Editing a nanobody against a bacterial HIT domain-containing protein

The target, a HIT domain-containing protein from bacteria: MNDCPFCWIAAGHLSAHHVLQDEHTLAFLDIRPATPGHTLVIPRTHARDLWDITQERHGQVAAMVHRVAALLKAALAPEGLNVRHNTGRAAGQDVPHYHVHVVPRRTGDGLRPGWTPPPAPPQELEQVLARITQAR

The starting nanobody, numbered sequentially rather than by an antibody scheme: EVQLVESGGGLVQPGRSLTLSCAASGSISDSDIMGWYRQAPGKQRELVAAILLDNTYYADSVKGRFTISRDNAKNSIYLQMNSLRPEDTALYYCARREGYSMMKIYWGQGTQVTVSS

A model of the two together, with the target as the first chain:
Amino acid sequence: MNDCPFCWIAAGHLSAHHVLQDEHTLAFLDIRPATPGHTLVIPRTHARDLWDITQERHGQVAAMVHRVAALLKAALAPEGLNVRHNTGRAAGQDVPHYHVHVVPRRTGDGLRPGWTPPPAPPQELEQVLARITQAR
Amino acid sequence: EVQLVESGGGLVQPGRSLTLSCAASGSISDSDIMGWYRQAPGKQRELVAAILLDNTYYADSVKGRFTISRDNAKNSIYLQMNSLRPEDTALYYCARREGYSMMKIYWGQGTQVTVSS
């Protein structure tokens, strides 16, 4: 993709602060980190999002995420981690190259908690599950 | 909220040089990817060059002829265009990308470069 910064990094045209890499994946620091050690993990081969990436490449990225998580734990001793991917603009995806955020967390780091939604009625859960089951 | 103002375009003969400038209204951050894009009549806008700190990227069509640079003290980026060709004729835009984001790209109004005998 000509206008994709992650493709530029994967091709060696744009440098990055590499954390780990292997034949199929790259892990490098986000240049606008949410917390120290905020790492992005990408496949080298371009895939737009979770719906576009192959199962095999998704698995390779997941394996690298696990390695990155272990390395960040050893190096930074965070109290926790967030692991997140966003597919689609509605979910906040801002680079159309599949990437997983690995974000070290500490008490008092200033990031807001997630949502605190109310419980759903059982009938609503049953109806949604039926729709999902129908699509299998 | 961030404004980009391009300058330095004009009419030049093939083989000559031009320098484009882009001034930003606010500070250019070390995490900003700055770029030059161009759009010829009837064509889609295309990336010409990009810069993150000292790291540069160039489209194949301009590699070796064009050089992007930045001056953080002046909040500006530049495009040195050497050995200009008629195919380089286009409206040139400065762009500011906040980090890797495709959703927060700020565009200038453009400066025309015309390469004609």

All structures and binding outcomes here come from a model, and none has been measured.

What happens when the binder's CDR2 is edited from Y to P at position 57?

Prediction: The mutant comes out ahead of the starting nanobody. Tyrosine rests against target W8 and H13, and proline keeps both contacts while adding target M1, although binder S101 loses touch with target D94. A compact, rigid ring may suit this surface better than a long aromatic side chain. The mutant becomes the parent sequence, the best design so far, on which the next edit is made and against which it is judged.

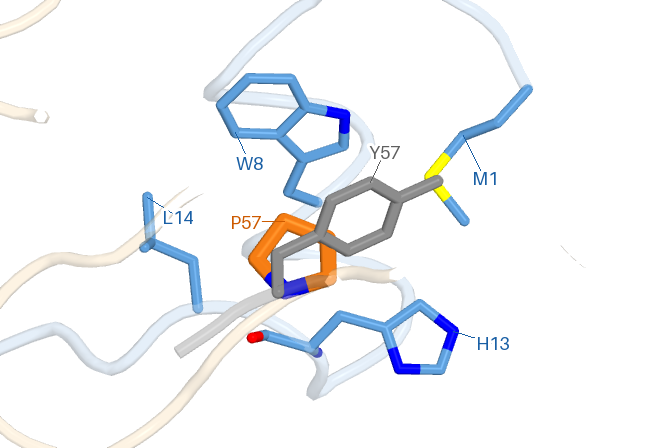
The edit Y to P at position 57, with the old side chain in gray, the new one in orange and target M1, W8, H13 and L14 in blue. Only one of the repeated predictions is pictured each time, with dashes for its possible hydrogen bonds; the description keeps to bonds found in a majority of the models.

How does N to S at position 55, also in CDR2, fare?

Prediction: This edit is predicted to improve binding. In the parent sequence, asparagine lies against target L14 and S15. Serine stays against L14 and hydrogen-bonds with S15, including its backbone, which suggests that the shorter side chain places its polar group at a better distance. The edit is kept.

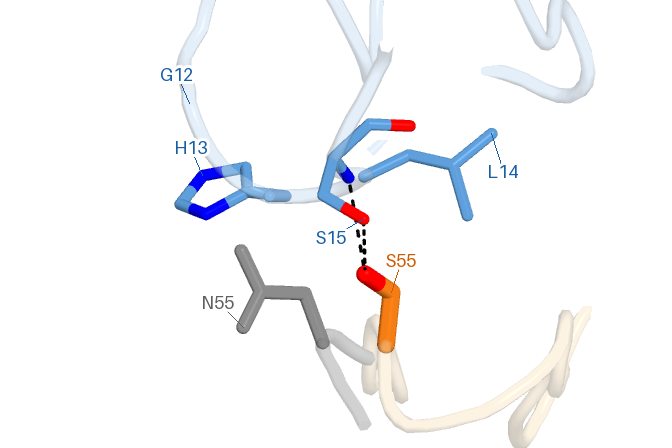
The edit N to S at position 55, beside target G12, H13, L14 and S15.

What does G to D at position 99 do in CDR3?

Prediction: The modelled interface deteriorates sharply. Glycine only grazes target I31 and R32, yet with aspartate the binder cannot be placed reliably on the target. An acid near an arginine might look attractive, but the loop may need glycine's small size or backbone freedom. Glycine stays.

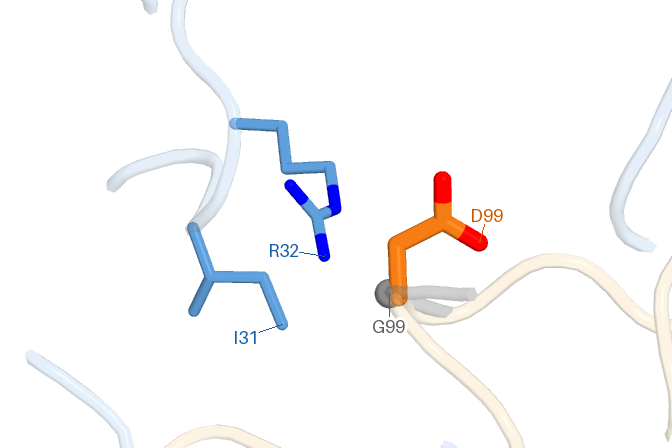
The edit G to D at position 99, with target I31 and R32.

What if CDR3 takes R to I at position 97 together with E to D at position 98?

Prediction: The double mutant falls far behind the parent sequence. Binder R97 forms a salt bridge with target D3 and leans on target P5, while binder E98 brushes target R32. The mutant has no dependable binding arrangement to compare with these. Isoleucine cannot form a salt bridge and aspartate has less reach than glutamate, but the blame cannot be assigned to either edit alone. Both are dropped.

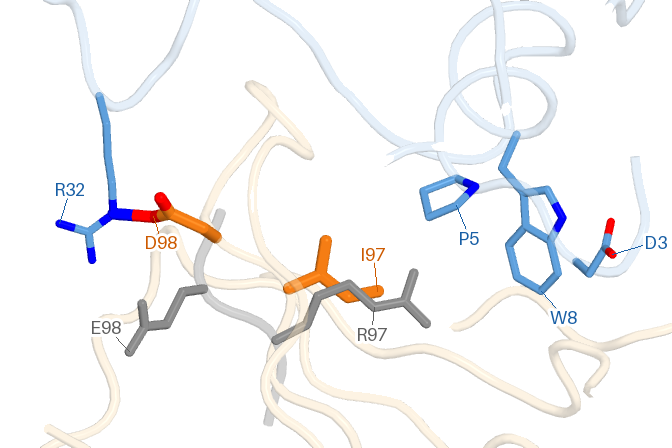
The edits R to I at position 97 and E to D at position 98, with target D3, P5, W8 and R32.

What follows from Y to L at position 100, in the middle of CDR3?

Prediction: The edit is computed to be highly unfavorable. Tyrosine sits in a hydrophobic pocket made of target P5, F6, I9, F28, I31 and L40, and with leucine no convincing complex emerges. Leucine is hydrophobic too, so the pocket probably also calls for the size and flat shape of the ring. Tyrosine is retained.

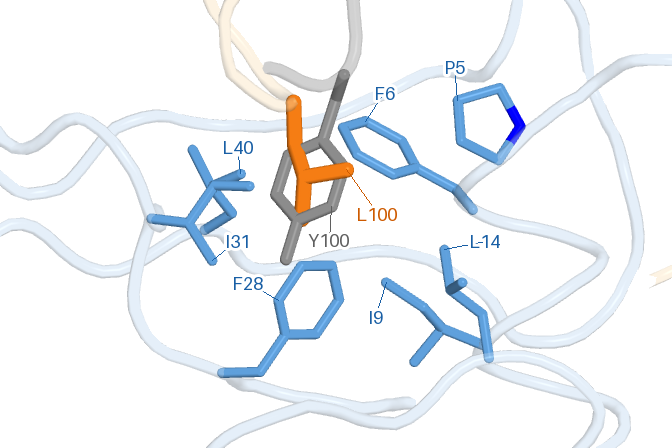
The edit Y to L at position 100, among target P5, F6, I9, L14, F28, I31 and L40.

How does the binder respond to G to Q at position 99 in CDR3?

Prediction: This is predicted to impair binding severely. Glutamine settles against target R32, which glycine hardly reaches, and binder S101 gains a hydrogen bond to the backbone of target D94. These gains do not explain the result. Since both an acidic and a neutral replacement fare badly, the loop's shape may depend on glycine, and the parent sequence keeps it.

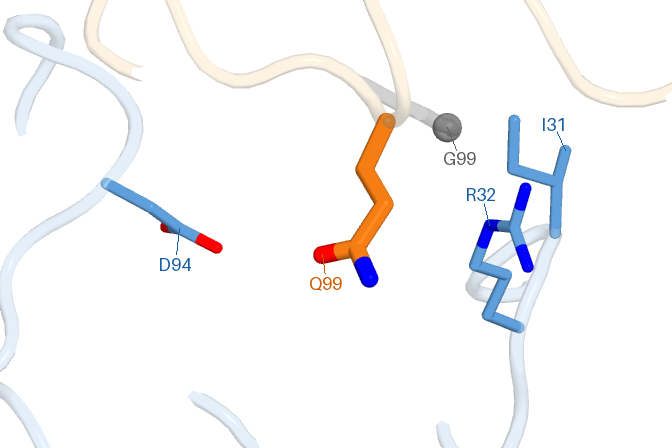
The edit G to Q at position 99, near target I31, R32 and D94.

What is the effect of I to L at position 33 in CDR1?

Prediction: The modelled interface improves. Both side chains touch target P5, and the differences appear elsewhere. Binder L53 now meets target S15 and H17, and binder D54 hydrogen-bonds to target S15. Meanwhile, binder S31, P57 and R97 lose their contacts with target I31, H13 and P5, respectively. Moving the side chain's branch point may let the binder settle with CDR2 closer to the target. L33 joins the parent sequence.

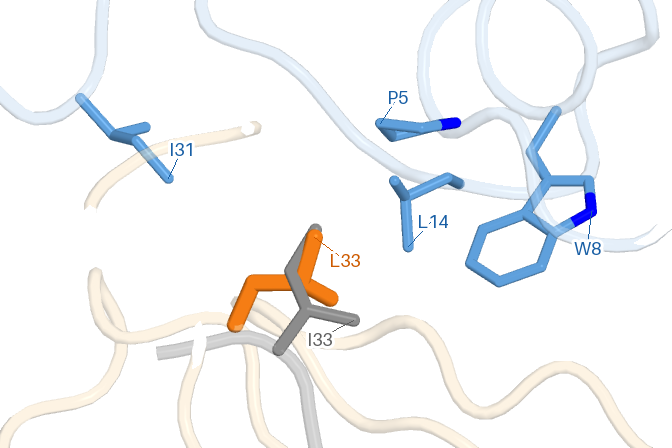
The edit I to L at position 33, with target P5, W8, L14 and I31.

Where does R to Q at position 97 in CDR3 leave the design?

Prediction: It comes out behind the parent sequence. Arginine holds target D3 through a salt bridge and a hydrogen bond to its backbone, whereas glutamine finds no lasting partner. Also lost are the hydrogen bond from binder Y37 to target D3, the contact of binder L53 with target H17, and the salt bridge from binder E98 to target R32. The likely cost is giving up arginine's interactions and bulk with nothing in return. The edit is discarded.

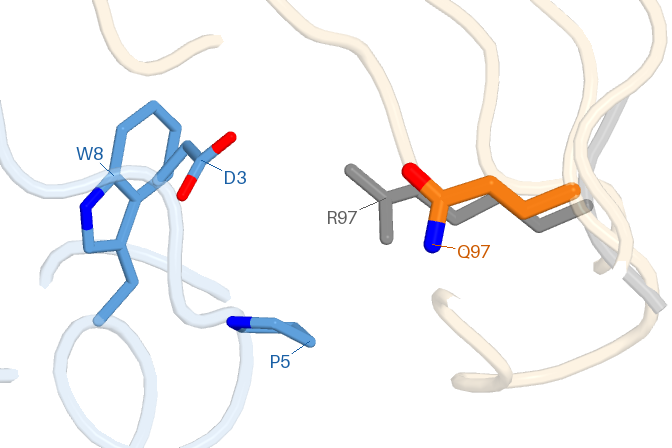
The edit R to Q at position 97, with target D3, P5 and W8.

What about D to Q at position 54 in CDR2?

Prediction: Modelled binding is essentially unchanged. Aspartate hydrogen-bonds to target S15, while glutamine only skims it. That bond seems to contribute little, perhaps because water can satisfy the same groups. The parent sequence keeps D54.

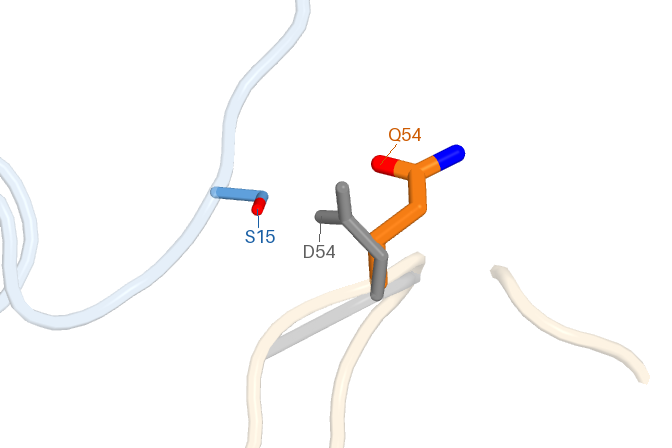
The edit D to Q at position 54, next to target S15.

What comes of M to N at position 103 in CDR3?

Prediction: The mutant draws level with the parent sequence. Methionine lies along target R89 and D94. Asparagine keeps the D94 contact and hydrogen-bonds to target R89 and the backbone of target Q93. On this polar patch, the new bonds may roughly offset the loss of methionine's larger surface. The edit is not carried forward.

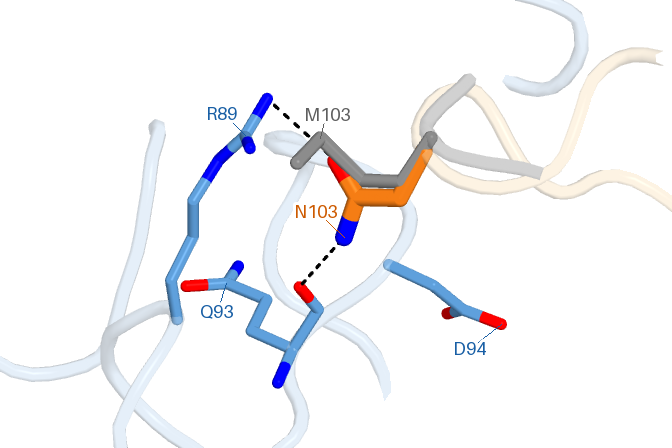
The edit M to N at position 103, with target R89, Q93 and D94.

How does R to Y at position 97 in CDR3 turn out?

Prediction: The edit is computed to be about neutral. Arginine's salt bridge and hydrogen bond to target D3 disappear, and tyrosine makes only glancing contact with target D3 and W8. The salt bridge is therefore dispensable in the model. A bulky ring may compensate in a way glutamine cannot, though such faint contacts do not establish it. The parent sequence is unchanged.

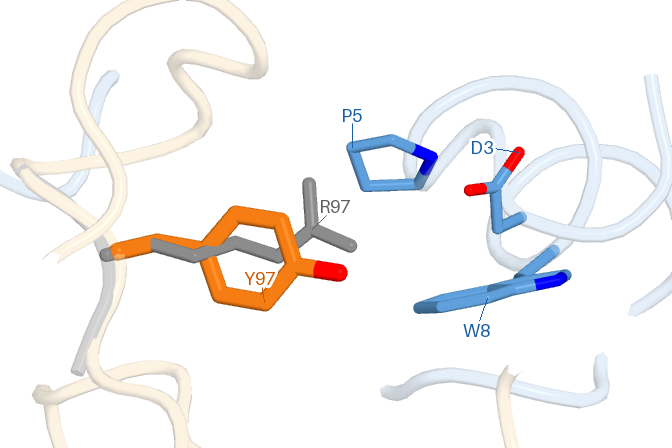
The edit R to Y at position 97, with target D3, P5 and W8.

And E to Y at position 98, one step along CDR3?

Prediction: Expected binding stays much the same. Glutamate lies against target R32 and forms a salt bridge with it, while tyrosine lies against the same residue and forms a hydrogen bond. Binder P57 also picks up contact with target M1. One way of engaging the arginine appears to substitute for the other. E98 remains in place.

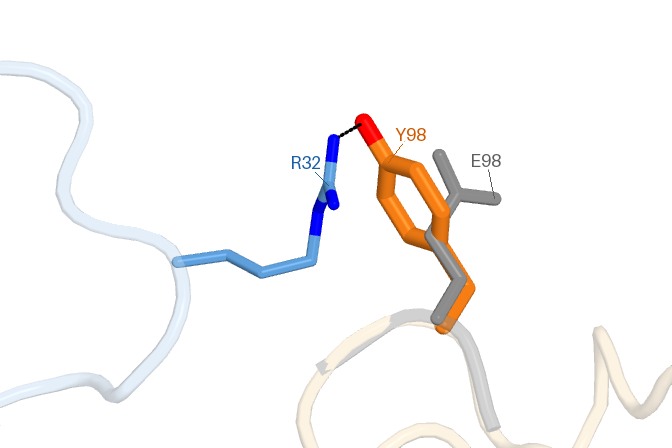
The edit E to Y at position 98, beside target R32.

What does the model make of Y to F at position 100 in CDR3?

Prediction: The modelled interface holds steady. Phenylalanine keeps tyrosine's contacts with target P5, F6, I9, F28, I31 and L40 and adds target D30. Removing the hydroxyl makes little difference, which points to the ring as the part that matters in this pocket. With no gain from the edit, tyrosine stays.

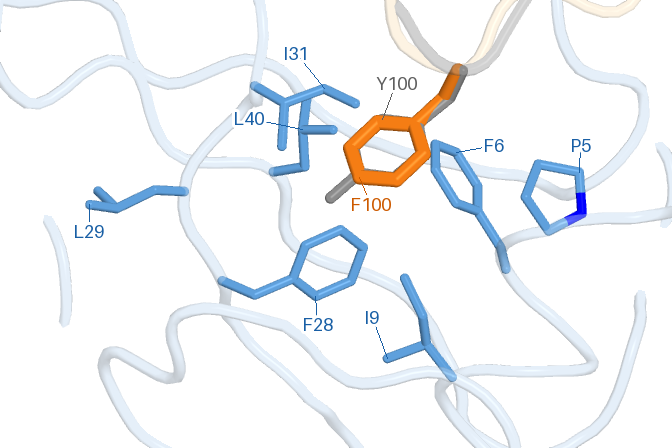
The edit Y to F at position 100, among target P5, F6, I9, F28, L29, I31 and L40.

What happens when R to W at position 97 is paired with M to Y at position 103, both in CDR3?

Prediction: Together they are computed to be favorable. Tryptophan gives up arginine's bonds to target D3 and only lightly meets target W8. Tyrosine keeps methionine's contacts with target R89 and D94 and extends to target P96. Aromatic rings often sit well against proline and arginine, so this wider coverage could help, but neither edit is tried alone and the credit belongs to the pair. Both enter the parent sequence.

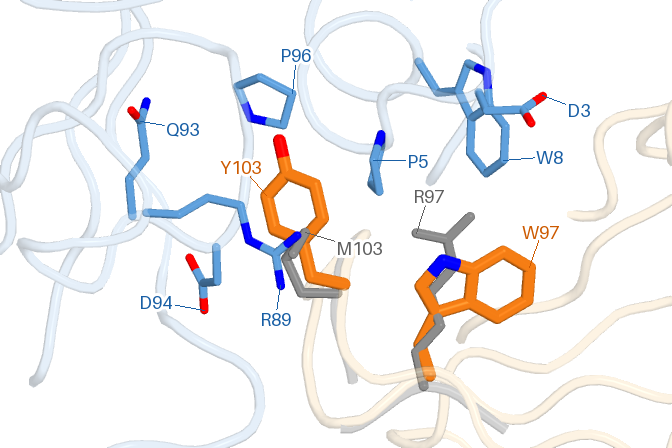
The edits R to W at position 97 and M to Y at position 103, with target D3, P5, W8, R89, Q93, D94 and P96.

How does Y to H at position 100 in CDR3 compare?

Prediction: The mutant comes out far behind. Histidine still touches target P5, F6, I9 and I31 but no longer reaches target F28 and L40. Elsewhere, binder S55 gains a hydrogen bond to target S15, and binder L53 parts from target A16. The smaller, more polar ring probably underfills the pocket and is costlier to bury. Y100 is kept.

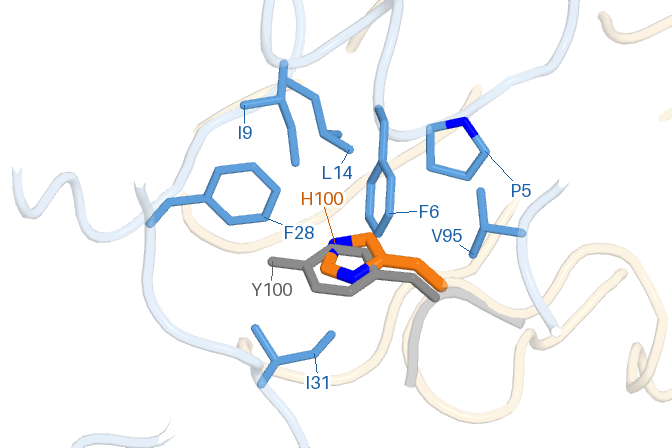
The edit Y to H at position 100, among target P5, F6, I9, L14, F28, I31 and V95.

What results from L to F at position 33 in CDR1 combined with L to G at position 52 in CDR2?

Prediction: The pair is predicted to impair binding greatly. Binder L33 covers target P5 and L14, and binder L52 covers target L14 and I31, whereas the mutant yields no trustworthy placement. Phenylalanine may crowd this hydrophobic patch and glycine may leave a gap over it, but their effects cannot be separated. Neither edit is adopted.

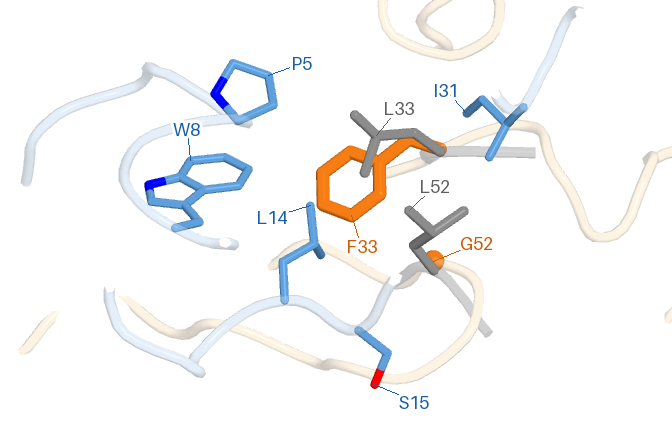
The edits L to F at position 33 and L to G at position 52, overlaid on the parent sequence's pose, with target P5, W8, L14, S15 and I31.

Which design is best overall?

It carries I to L at position 33, N to S at position 55, Y to P at position 57, R to W at position 97 and M to Y at position 103. It comes out far ahead of the starting nanobody in the prediction, and its interface is modelled with confidence.

Its sequence: EVQLVESGGGLVQPGRSLTLSCAASGSISDSDLMGWYRQAPGKQRELVAAILLDSTPYADSVKGRFTISRDNAKNSIYLQMNSLRPEDTALYYCARWEGYSMYKIYWGQGTQVTVSS

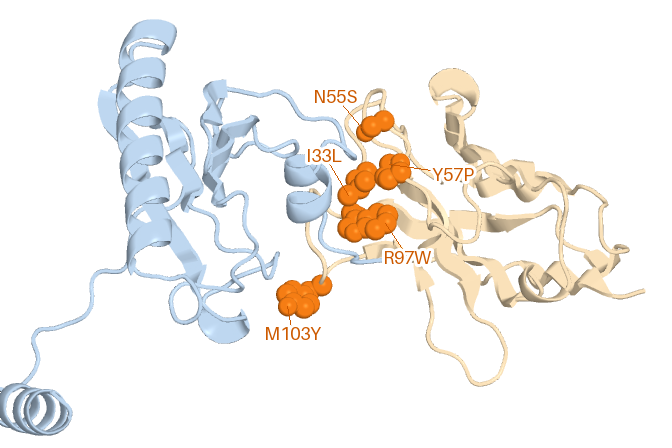
The whole final complex, with the target in pale blue, the binder in pale orange and the side chains that differ from the start as orange spheres.

What does this target want from a binder?

The predictions favor a large, mostly nonpolar aromatic ring at binder position 100, either tyrosine or phenylalanine, in the pocket of target P5, F6, I9, F28, I31 and L40, with glycine beside it at position 99. Binder M102, which is never edited, contacts target D3, C4, P5 and P96 and pairs its backbone with that of target D94.

Around target L14 and S15, the predictions favor leucine at binder position 33, a small hydrogen-bonding serine at 55 and a compact proline at 57, with binder L52 adding hydrophobic cover. Tryptophan at 97 and tyrosine at 103 are favored as a pair. There is some latitude at the polar contacts, where glutamine at 54, tyrosine at 97 or 98, and asparagine at 103 each leave computed binding about the same.

The predictions argue against leucine or histidine at 100, aspartate or glutamine at 99, and glutamine at 97. They also disfavor isoleucine at 97 combined with aspartate at 98, and phenylalanine at 33 combined with glycine at 52.